Client: A lone cysteine sits in a loop of our target, with several arginines nearby, and I want to know what a binder should place around it. The target is a tail terminator protein from Pseudonocardiaceae; the binder is an 81-residue minibinder.
The target sequence: MPVSLEPLVFPDVEQAVAEFLRARPELSGVPVGSSVPPGFDGTQRAVVLTRLGGVYLDDDRLDNAEVRLDSYGPDKTAAHAVALAVRGVLPLLGVSGGTVFPDVTELQGPCFVLDRRHSDANRYVMRYRFAAQVVSRSA
The starting binder: MYDVEVFFHDADGRAVLGRSIVVSSLKDPAYEILRELPDFDLADANVKVEQSGPRTQLVTFNAVDREGRRYRVVAIVEERQ

A model of the two together, with the target as the first chain:
């Protein structure tokens, strides 16, 4: 009945998912973030998350974020292994960084594409939709 | 200039081919992208452009290869700084 007078608080989905992935033993020693790690020259393992868009659904208070995940390695096999490790653990995402994720949907499985922006780094690209719970800030 | 990563999805929805290209214009994005990918033609006029950020767009269209196989194409377009 009462209409909220406080703004909605949208989660930083890139940060919340990265925090989850950084905690996974399957990705031990693999930097995970919203940008390539410092000094990245395309020869290292890494996971980079980039929000491409998505829509907020007010009925359910869900931010349905569409995110690109780039998985890097020193060769194609290594990059694929990183992507498969990410793919294997993402269904386990429930709560991270104070954000609840009721649903994680794979939109595109791993597809190999050299990264022209990073010295033709070996990379597997995935796209996922993360449904993130949105809350209102209460006084 | 735009960096474009192009993903071709088969009839089962699986991304079976990825390409990384550069285009100079997005006035007609499906044609500009396919100009850089000569093994593919536009399959129909259904082109969707979705602005996802100030420098990022998603471009979706249908393409056909030289063997007549059809693909749903998702292109991630990023404007160079």
């Amino acid at each position: 009945m009462p209409v909220s007078l406080e703004p909605l608080v949208f989660p930083d989905v890139e940060q919340a998912v990265a925090e989850f992935l950084r905690a996974r033993p399957e990705l031990s020693g693999v930097p995970v973030g919203s940008s390539v790690p410092p000094g990245f020259d395309g020869t290292q393992r890494a996971v980079v998350l980039t929000r491409l868009g998505g829509v907020y659904l007010d009925d359910d208070r869900l931010d349905n974020a569409e995110v690109r995940l780039d998985s890097y390695g020193p060769d194609k096999t290594a990059a694929h292994a990183v992507a498969l490790a990410v793919r294997g653990v993402l269904p386990l995402l429930g709560v991270s960084g104070g954000t609840v994720f009721p649903d994680v949907t794979e939109l595109q499985g791993p597809c190999f594409v050299l990264d022209r922006r990073h010295s033709d780094a070996n990379r597997y690209v995935m796209r996922y939709r993360f449904a993130a719970q949105v809350v209102s800030r209460s006084a | 200039m735009y960096d474009v990563e192009v993903f071709f999805h088969d009839a089962d929805g699986r991304a079976v081919l990825g390409r990384s290209i550069v285009v100079s214009s997005l006035k007609d994005p499906a044609y500009e992208i396919l100009r850089e990918l000569p093994d593919f033609d536009l399959a129909d006029a259904n082109v969707k452009v979705e602005q996802s950020g100030p420098r990022t767009q998603l471009v979706t269209f249908n393409a056909v290869d030289r063997e007549g196989r059809r693909y749903r194409v998702v292109a991630i377009v990023e404007e160079r700084q």

Consultant: Every outcome here rests on predicted interface scores, not measured affinities, and the structures are computed too. The cysteine is C111. In the starting model, the binder's F7 and A15 lie against it, while the binder's acids D3, E5 and E78 face target arginines R68, R117 and R123. Each edit is judged against the working design, meaning the best so far.

Client: Begin in strand 6 of the binder. What does E78R do?

Consultant: It is predicted to be strongly deleterious, so the working design keeps E78. That glutamate forms salt bridges with the target's R68 and R117. With R78, the model finds no dependable placement for the side chain. The likely reason is charge: an arginine repels the arginines that the glutamate attracts.

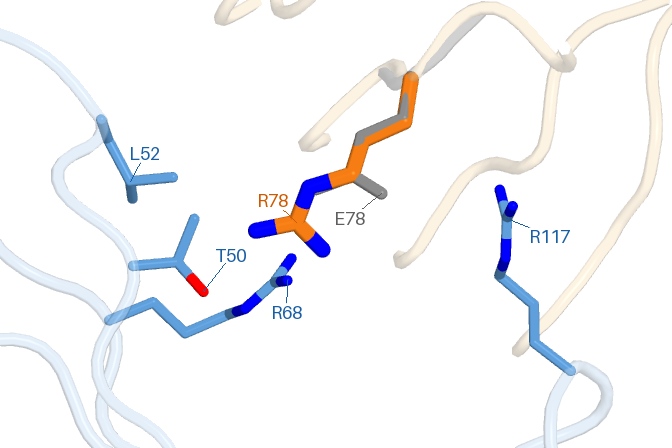
E78R, with the old side chain in gray, the new one in orange and the target's T50, L52, R68 and R117 in blue. The close-ups each come from a single predicted structure, whose polar contacts are dashed; the discussion ignores those that don't recur across predictions.

Client: Next, a loop position: A15V.

Consultant: Beneficial, by the prediction, and V15 enters the working design. Alanine and valine touch the same target residues, Q108 and C111. Valine is larger and still nonpolar, so it probably fills the space beside them better. Elsewhere, D3 loses its contact with the target's R117, which evidently doesn't cancel the gain.

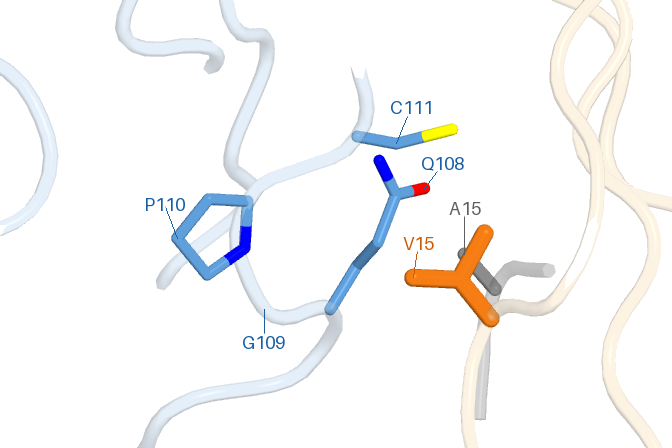
A15V beside the target's Q108, G109, P110 and C111.

Client: Now two edits together: V15T in that loop and V74S in strand 6.

Consultant: The pair is predicted to be strongly deleterious, and both valines stay. V15 rests against the target's Q108 and C111, and V74 against its R127; neither replacement gets a reliable placement. Both edits swap a nonpolar side chain for a polar one, which may be the trouble, but this design can't say which edit matters more.

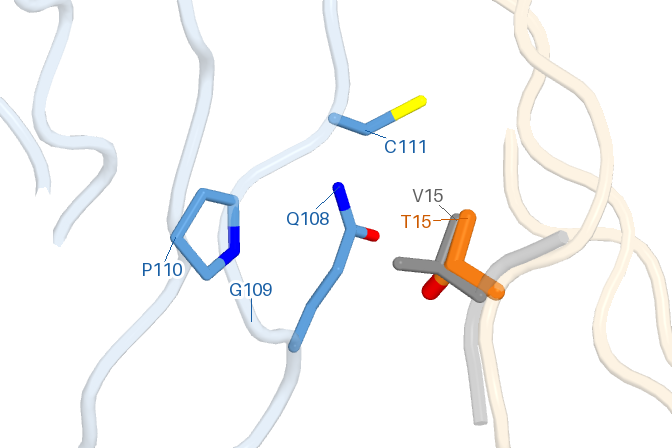
V15T, from the paired design, near the target's Q108, G109, P110 and C111.

Client: What about R19K, in strand 2?

Consultant: Predicted to be neutral, so R19 remains. Arginine and lysine alike make only glancing contact with the target's V113, and both are positively charged, so little changes at this position. The model also drops the salt bridge between E78 and the target's R68, without a visible cost in the prediction.

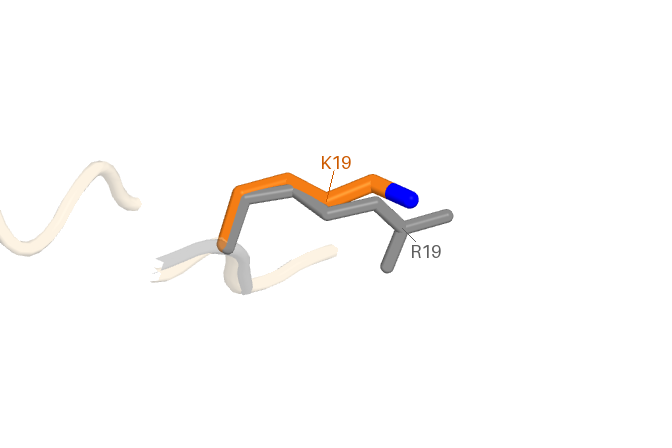
R19K, where no target residue lies close enough to be drawn.

Client: Take position 74 by itself, then: V74A.

Consultant: This edit alone is predicted to be strongly deleterious, and the working design holds on to V74. Valine packs against the target's R127, whereas the smaller alanine hardly reaches it. Lost packing is a reasonable inference, though one contact seems little to explain so large a drop. The result also means that V74S could account for much of the earlier paired failure, leaving V15T unresolved.

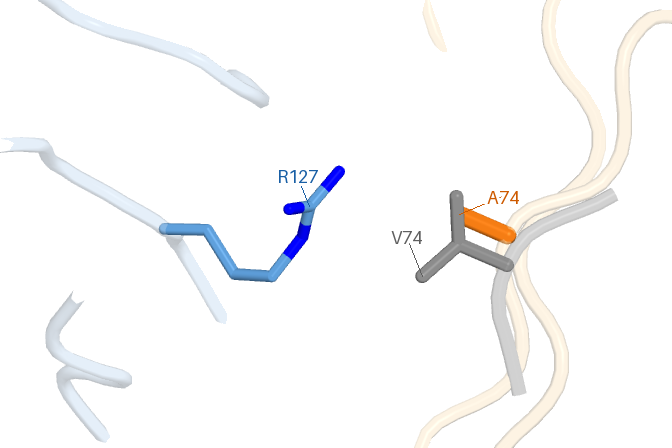
V74A and the target's R127.

Client: In strand 1, how does E5D fare?

Consultant: It is predicted to be beneficial, and D5 is carried forward. E5 has salt bridges with the target's R68, R117 and R123, but also sits near D115, another acid. D5 keeps only the R123 bridge and is no longer close to D115. Relief from that repulsion may outweigh the lost bridges; the contacts alone don't settle it.

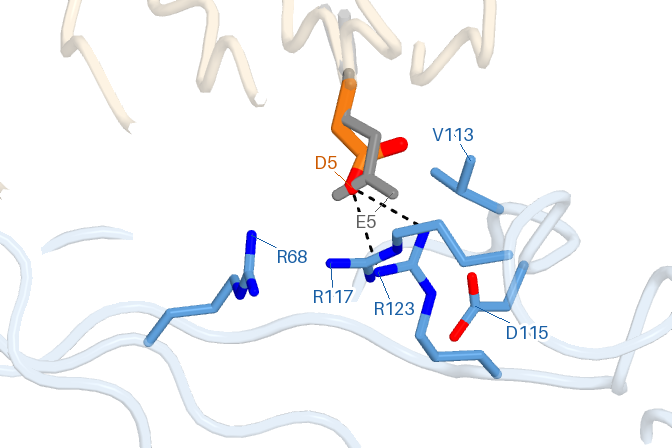
E5D among the target's R68, V113, D115, R117 and R123.

Client: Back to the loop, with V15D.

Consultant: Strongly deleterious is the prediction, and V15 stays. The valine's contacts with the target's Q108 and C111 give way to an aspartate that the model can't place with confidence. A charged side chain is probably a poor replacement for a nonpolar one beside C111, even with arginines elsewhere in the site.

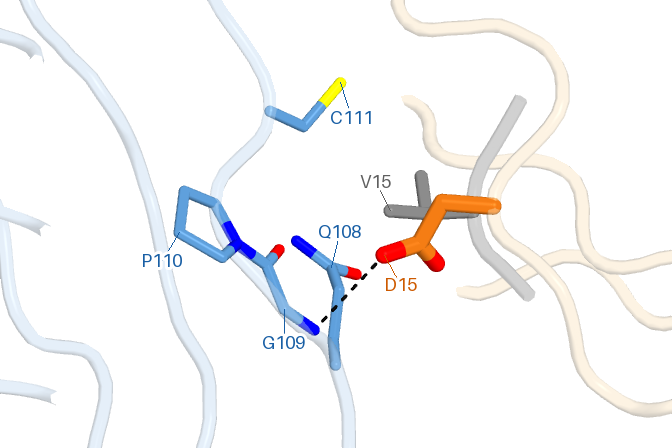
V15D near the target's Q108, G109, P110 and C111.

Client: Consider S52A, in another binder loop.

Consultant: The edit is predicted to be neutral, and S52 is retained. Serine and alanine both pack against the target's L52, so the serine's hydroxyl appears dispensable here. The binder's S20 also gains a hydrogen bond from its backbone to the target's R116, but the prediction doesn't improve with it.

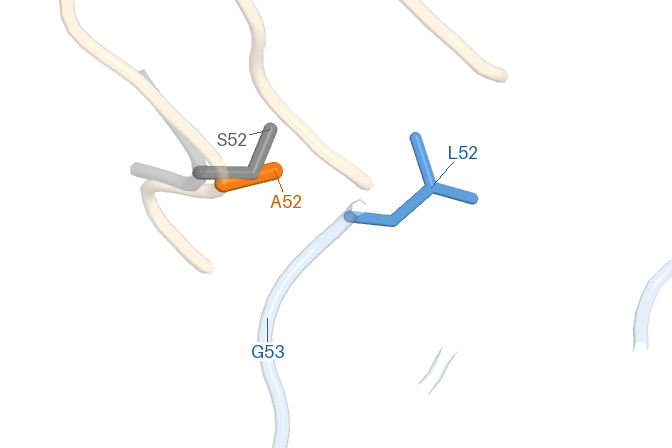
S52A beside the target's L52 and G53.

Client: And D3L, near the start of strand 1?

Consultant: Neutral again, as predicted, so D3 stays in place. The aspartate lies against the target's R117; leucine touches both R116 and R117, and S20 picks up hydrogen bonds to R116. These extra contacts bring no predicted gain. Perhaps leucine's added packing is offset by the loss of a negative charge near arginines.

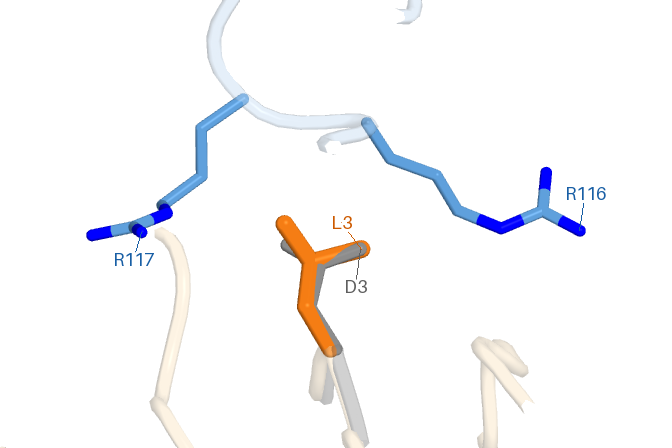
D3L with the target's R116 and R117.

Client: Another pair: V22N in strand 2 with V74W in strand 6.

Consultant: Together they are predicted to be deleterious, and neither is kept. V22 packs against the target's R116, while N22 hydrogen-bonds to it. W74 still packs against R127, as V74 does. S20 and L58 even gain contacts, with R116 and L52 of the target. The contacts don't explain the decline, and the two edits can't be separated.

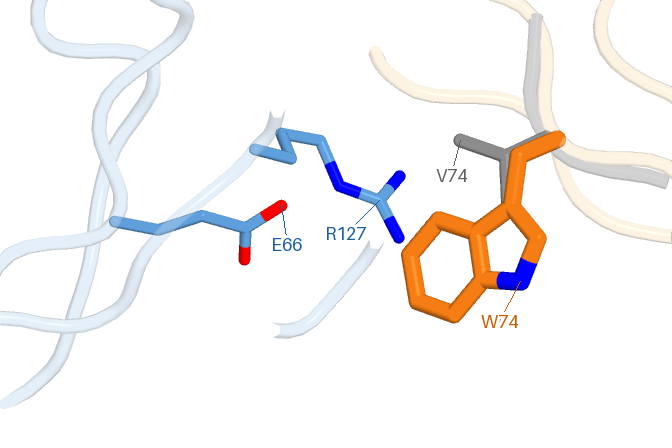
V74W, from the paired design, near the target's E66 and R127.

Client: Then D5E with H9Q, both in strand 1.

Consultant: This combination is predicted to be strongly deleterious, leaving D5 and H9 in the working design. D5 bridges to the target's R123 and H9 packs against Q108; both replacements lack a trustworthy placement. Glutamate was present at position 5 before E5D, in a design that ranked only plainly lower, so H9Q may add to the harm. It isn't tested alone.

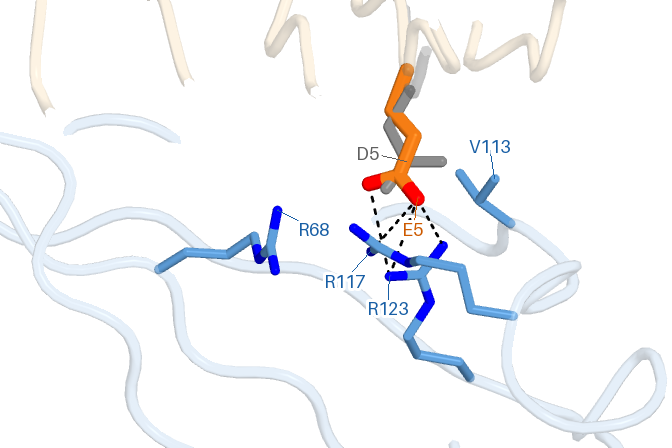
D5E, from the paired design, around the target's R68, V113, R117 and R123.

Client: What if the loop serine becomes much larger, with S52W?

Consultant: Predicted to be deleterious; S52 remains. Serine touches only the target's L52, whereas tryptophan reaches L52, G53, G54 and E66. Yet V22 loses its contact with R116, and V74 loses R127. The bulky ring may gain its own contacts at the expense of others.

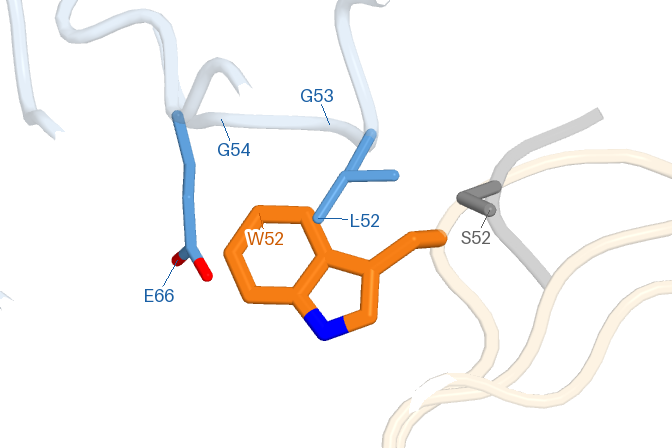
S52W against the target's L52, G53, G54 and E66.

Client: Try a different aromatic there, S52Y, along with E78D.

Consultant: That design is also predicted to be deleterious, and both original residues stay. Y52 packs against the target's L52, G53 and E66, but V74 again loses R127. D78 forms salt bridges with R68 and R117, where E78 currently bridges only R117. The lost packing may matter more than the added bridge, though the pair leaves E78D unjudged.

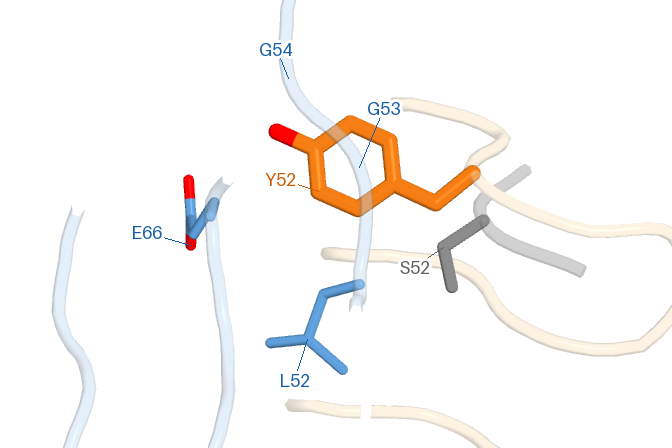
S52Y, from the paired design, beside the target's L52, G53, G54 and E66.

Client: On to F7L, in strand 1.

Consultant: It is predicted to be deleterious, so F7 stays. Phenylalanine packs against the target's Q108, C111, V113 and V125. Leucine keeps Q108 and C111 but loses both valines. Being nonpolar isn't enough, it seems; the larger aromatic side chain covers more of this patch.

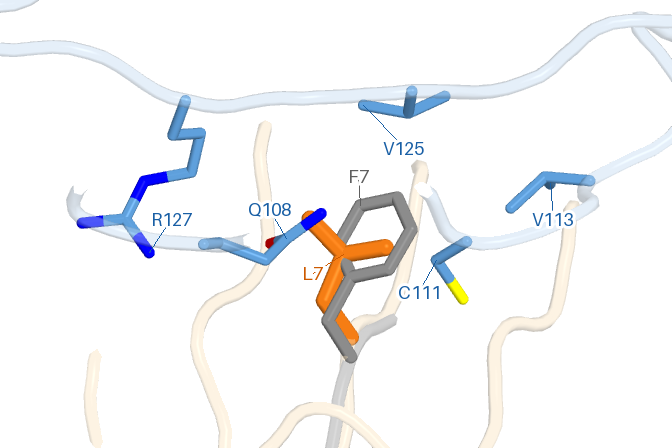
F7L near the target's Q108, C111, V113, V125 and R127.

Client: Now G53M in the loop and T56I in strand 5.

Consultant: The pair is predicted to be beneficial, and both edits join the working design. The binder's G53 and T56 have no lasting contact with the target. M53 packs against the target's R51, L52 and G53, and I56 against L52. L58 also gains L52, and I76 gains R127. New nonpolar contact is the likely benefit, but its division between the two edits is unknown.

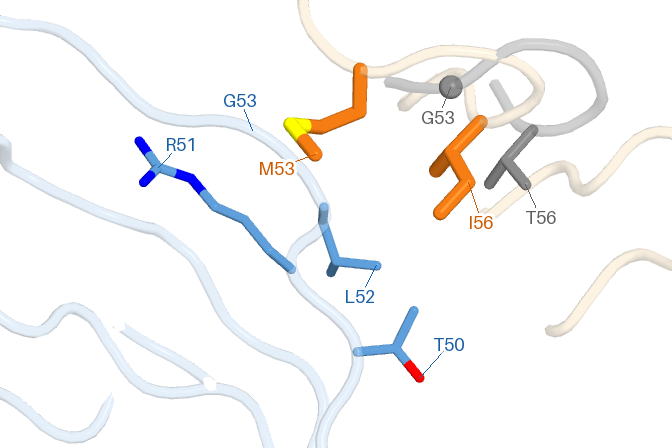
G53M and T56I around the target's T50, R51, L52 and G53.

Client: How about F7T together with V15Q?

Consultant: Strongly deleterious, according to the prediction, and F7 and V15 are kept. T7 hydrogen-bonds to the target's Q108 and still packs on C111, but misses V113 and V125. Q15 also packs on C111, and its side chain hydrogen-bonds to the backbone of G109 and C111. These polar contacts probably don't repay the lost nonpolar packing, though the two edits' shares can't be told apart.

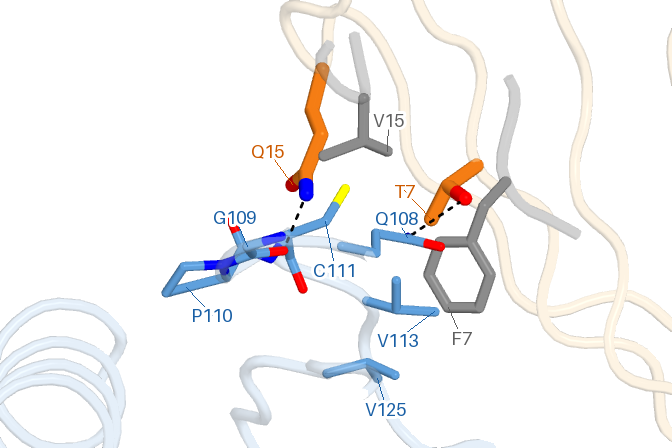
F7T and V15Q near the target's Q108, G109, P110, C111, V113 and V125.

Client: And M53Q with L58H?

Consultant: The two are predicted to be strongly deleterious together, so M53 and L58 stay. Q53 hydrogen-bonds to the backbone of the target's R51 and packs on L52, but loses G53. H58 keeps L52 and adds packing and a hydrogen bond to E66. Elsewhere, H9 loses Q108 and I76 loses R68. Again, added polar contacts may not make up for nonpolar ones, and neither edit can be blamed alone.

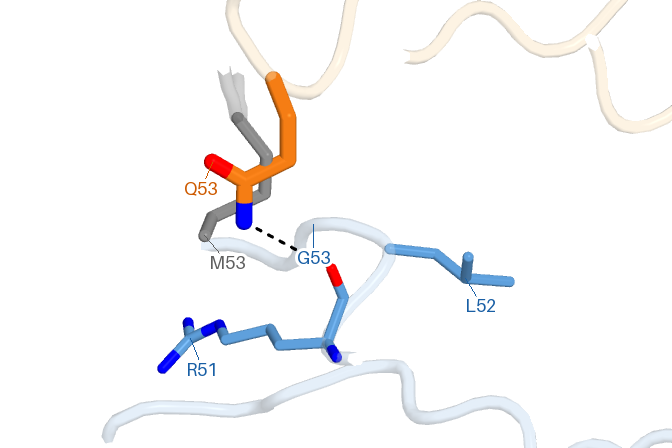
M53Q, from the paired design, beside the target's R51, L52 and G53.

Client: Which design is best overall, and how does it compare with the start?

Consultant: The best is the working design carrying E5D, A15V, G53M and T56I. It is predicted to be strongly beneficial relative to the start, with a confidently modelled interface. Whether it binds in reality is unknown.
The final binder: MYDVDVFFHDADGRVVLGRSIVVSSLKDPAYEILRELPDFDLADANVKVEQSMPRIQLVTFNAVDREGRRYRVVAIVEERQ

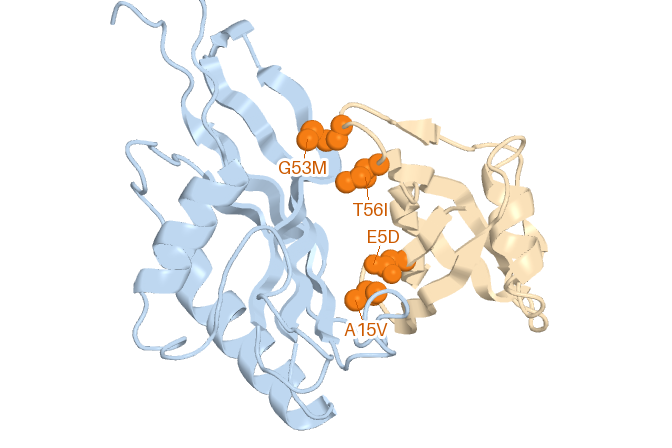
The whole final complex, with the target in pale blue, the binder in pale orange and the side chains that differ from the start as orange spheres.

Client: So what does this target want from a binder?

Consultant: The predictions favor a nonpolar core flanked by acids. Around C111, they favor phenylalanine at position 7, since leucine alone is worse, and valine at 15, which beats alanine and far outranks aspartate. Threonine and glutamine at 15 fail only in company, so their own effects stay uncertain.

Facing the arginines, position 78 needs a negative charge: glutamate serves, arginine fails badly, and aspartate isn't tested alone. At position 5, aspartate is favored over glutamate. Valine at 74 matters against R127, as alanine shows.

Near the target's L52, methionine at 53 and isoleucine at 56 help as a pair. Position 52 is better small: alanine matches serine, tryptophan is worse, and tyrosine is worse alongside E78D. Positions 3 and 19 tolerate the single edits tried, while 9, 22 and 58 change only in pairs and remain open.

What to avoid, then, is positive charge at 78, polar or charged replacements in the nonpolar patches, and bulk at 52. A new hydrogen bond or a longer contact list is no guarantee of a better prediction.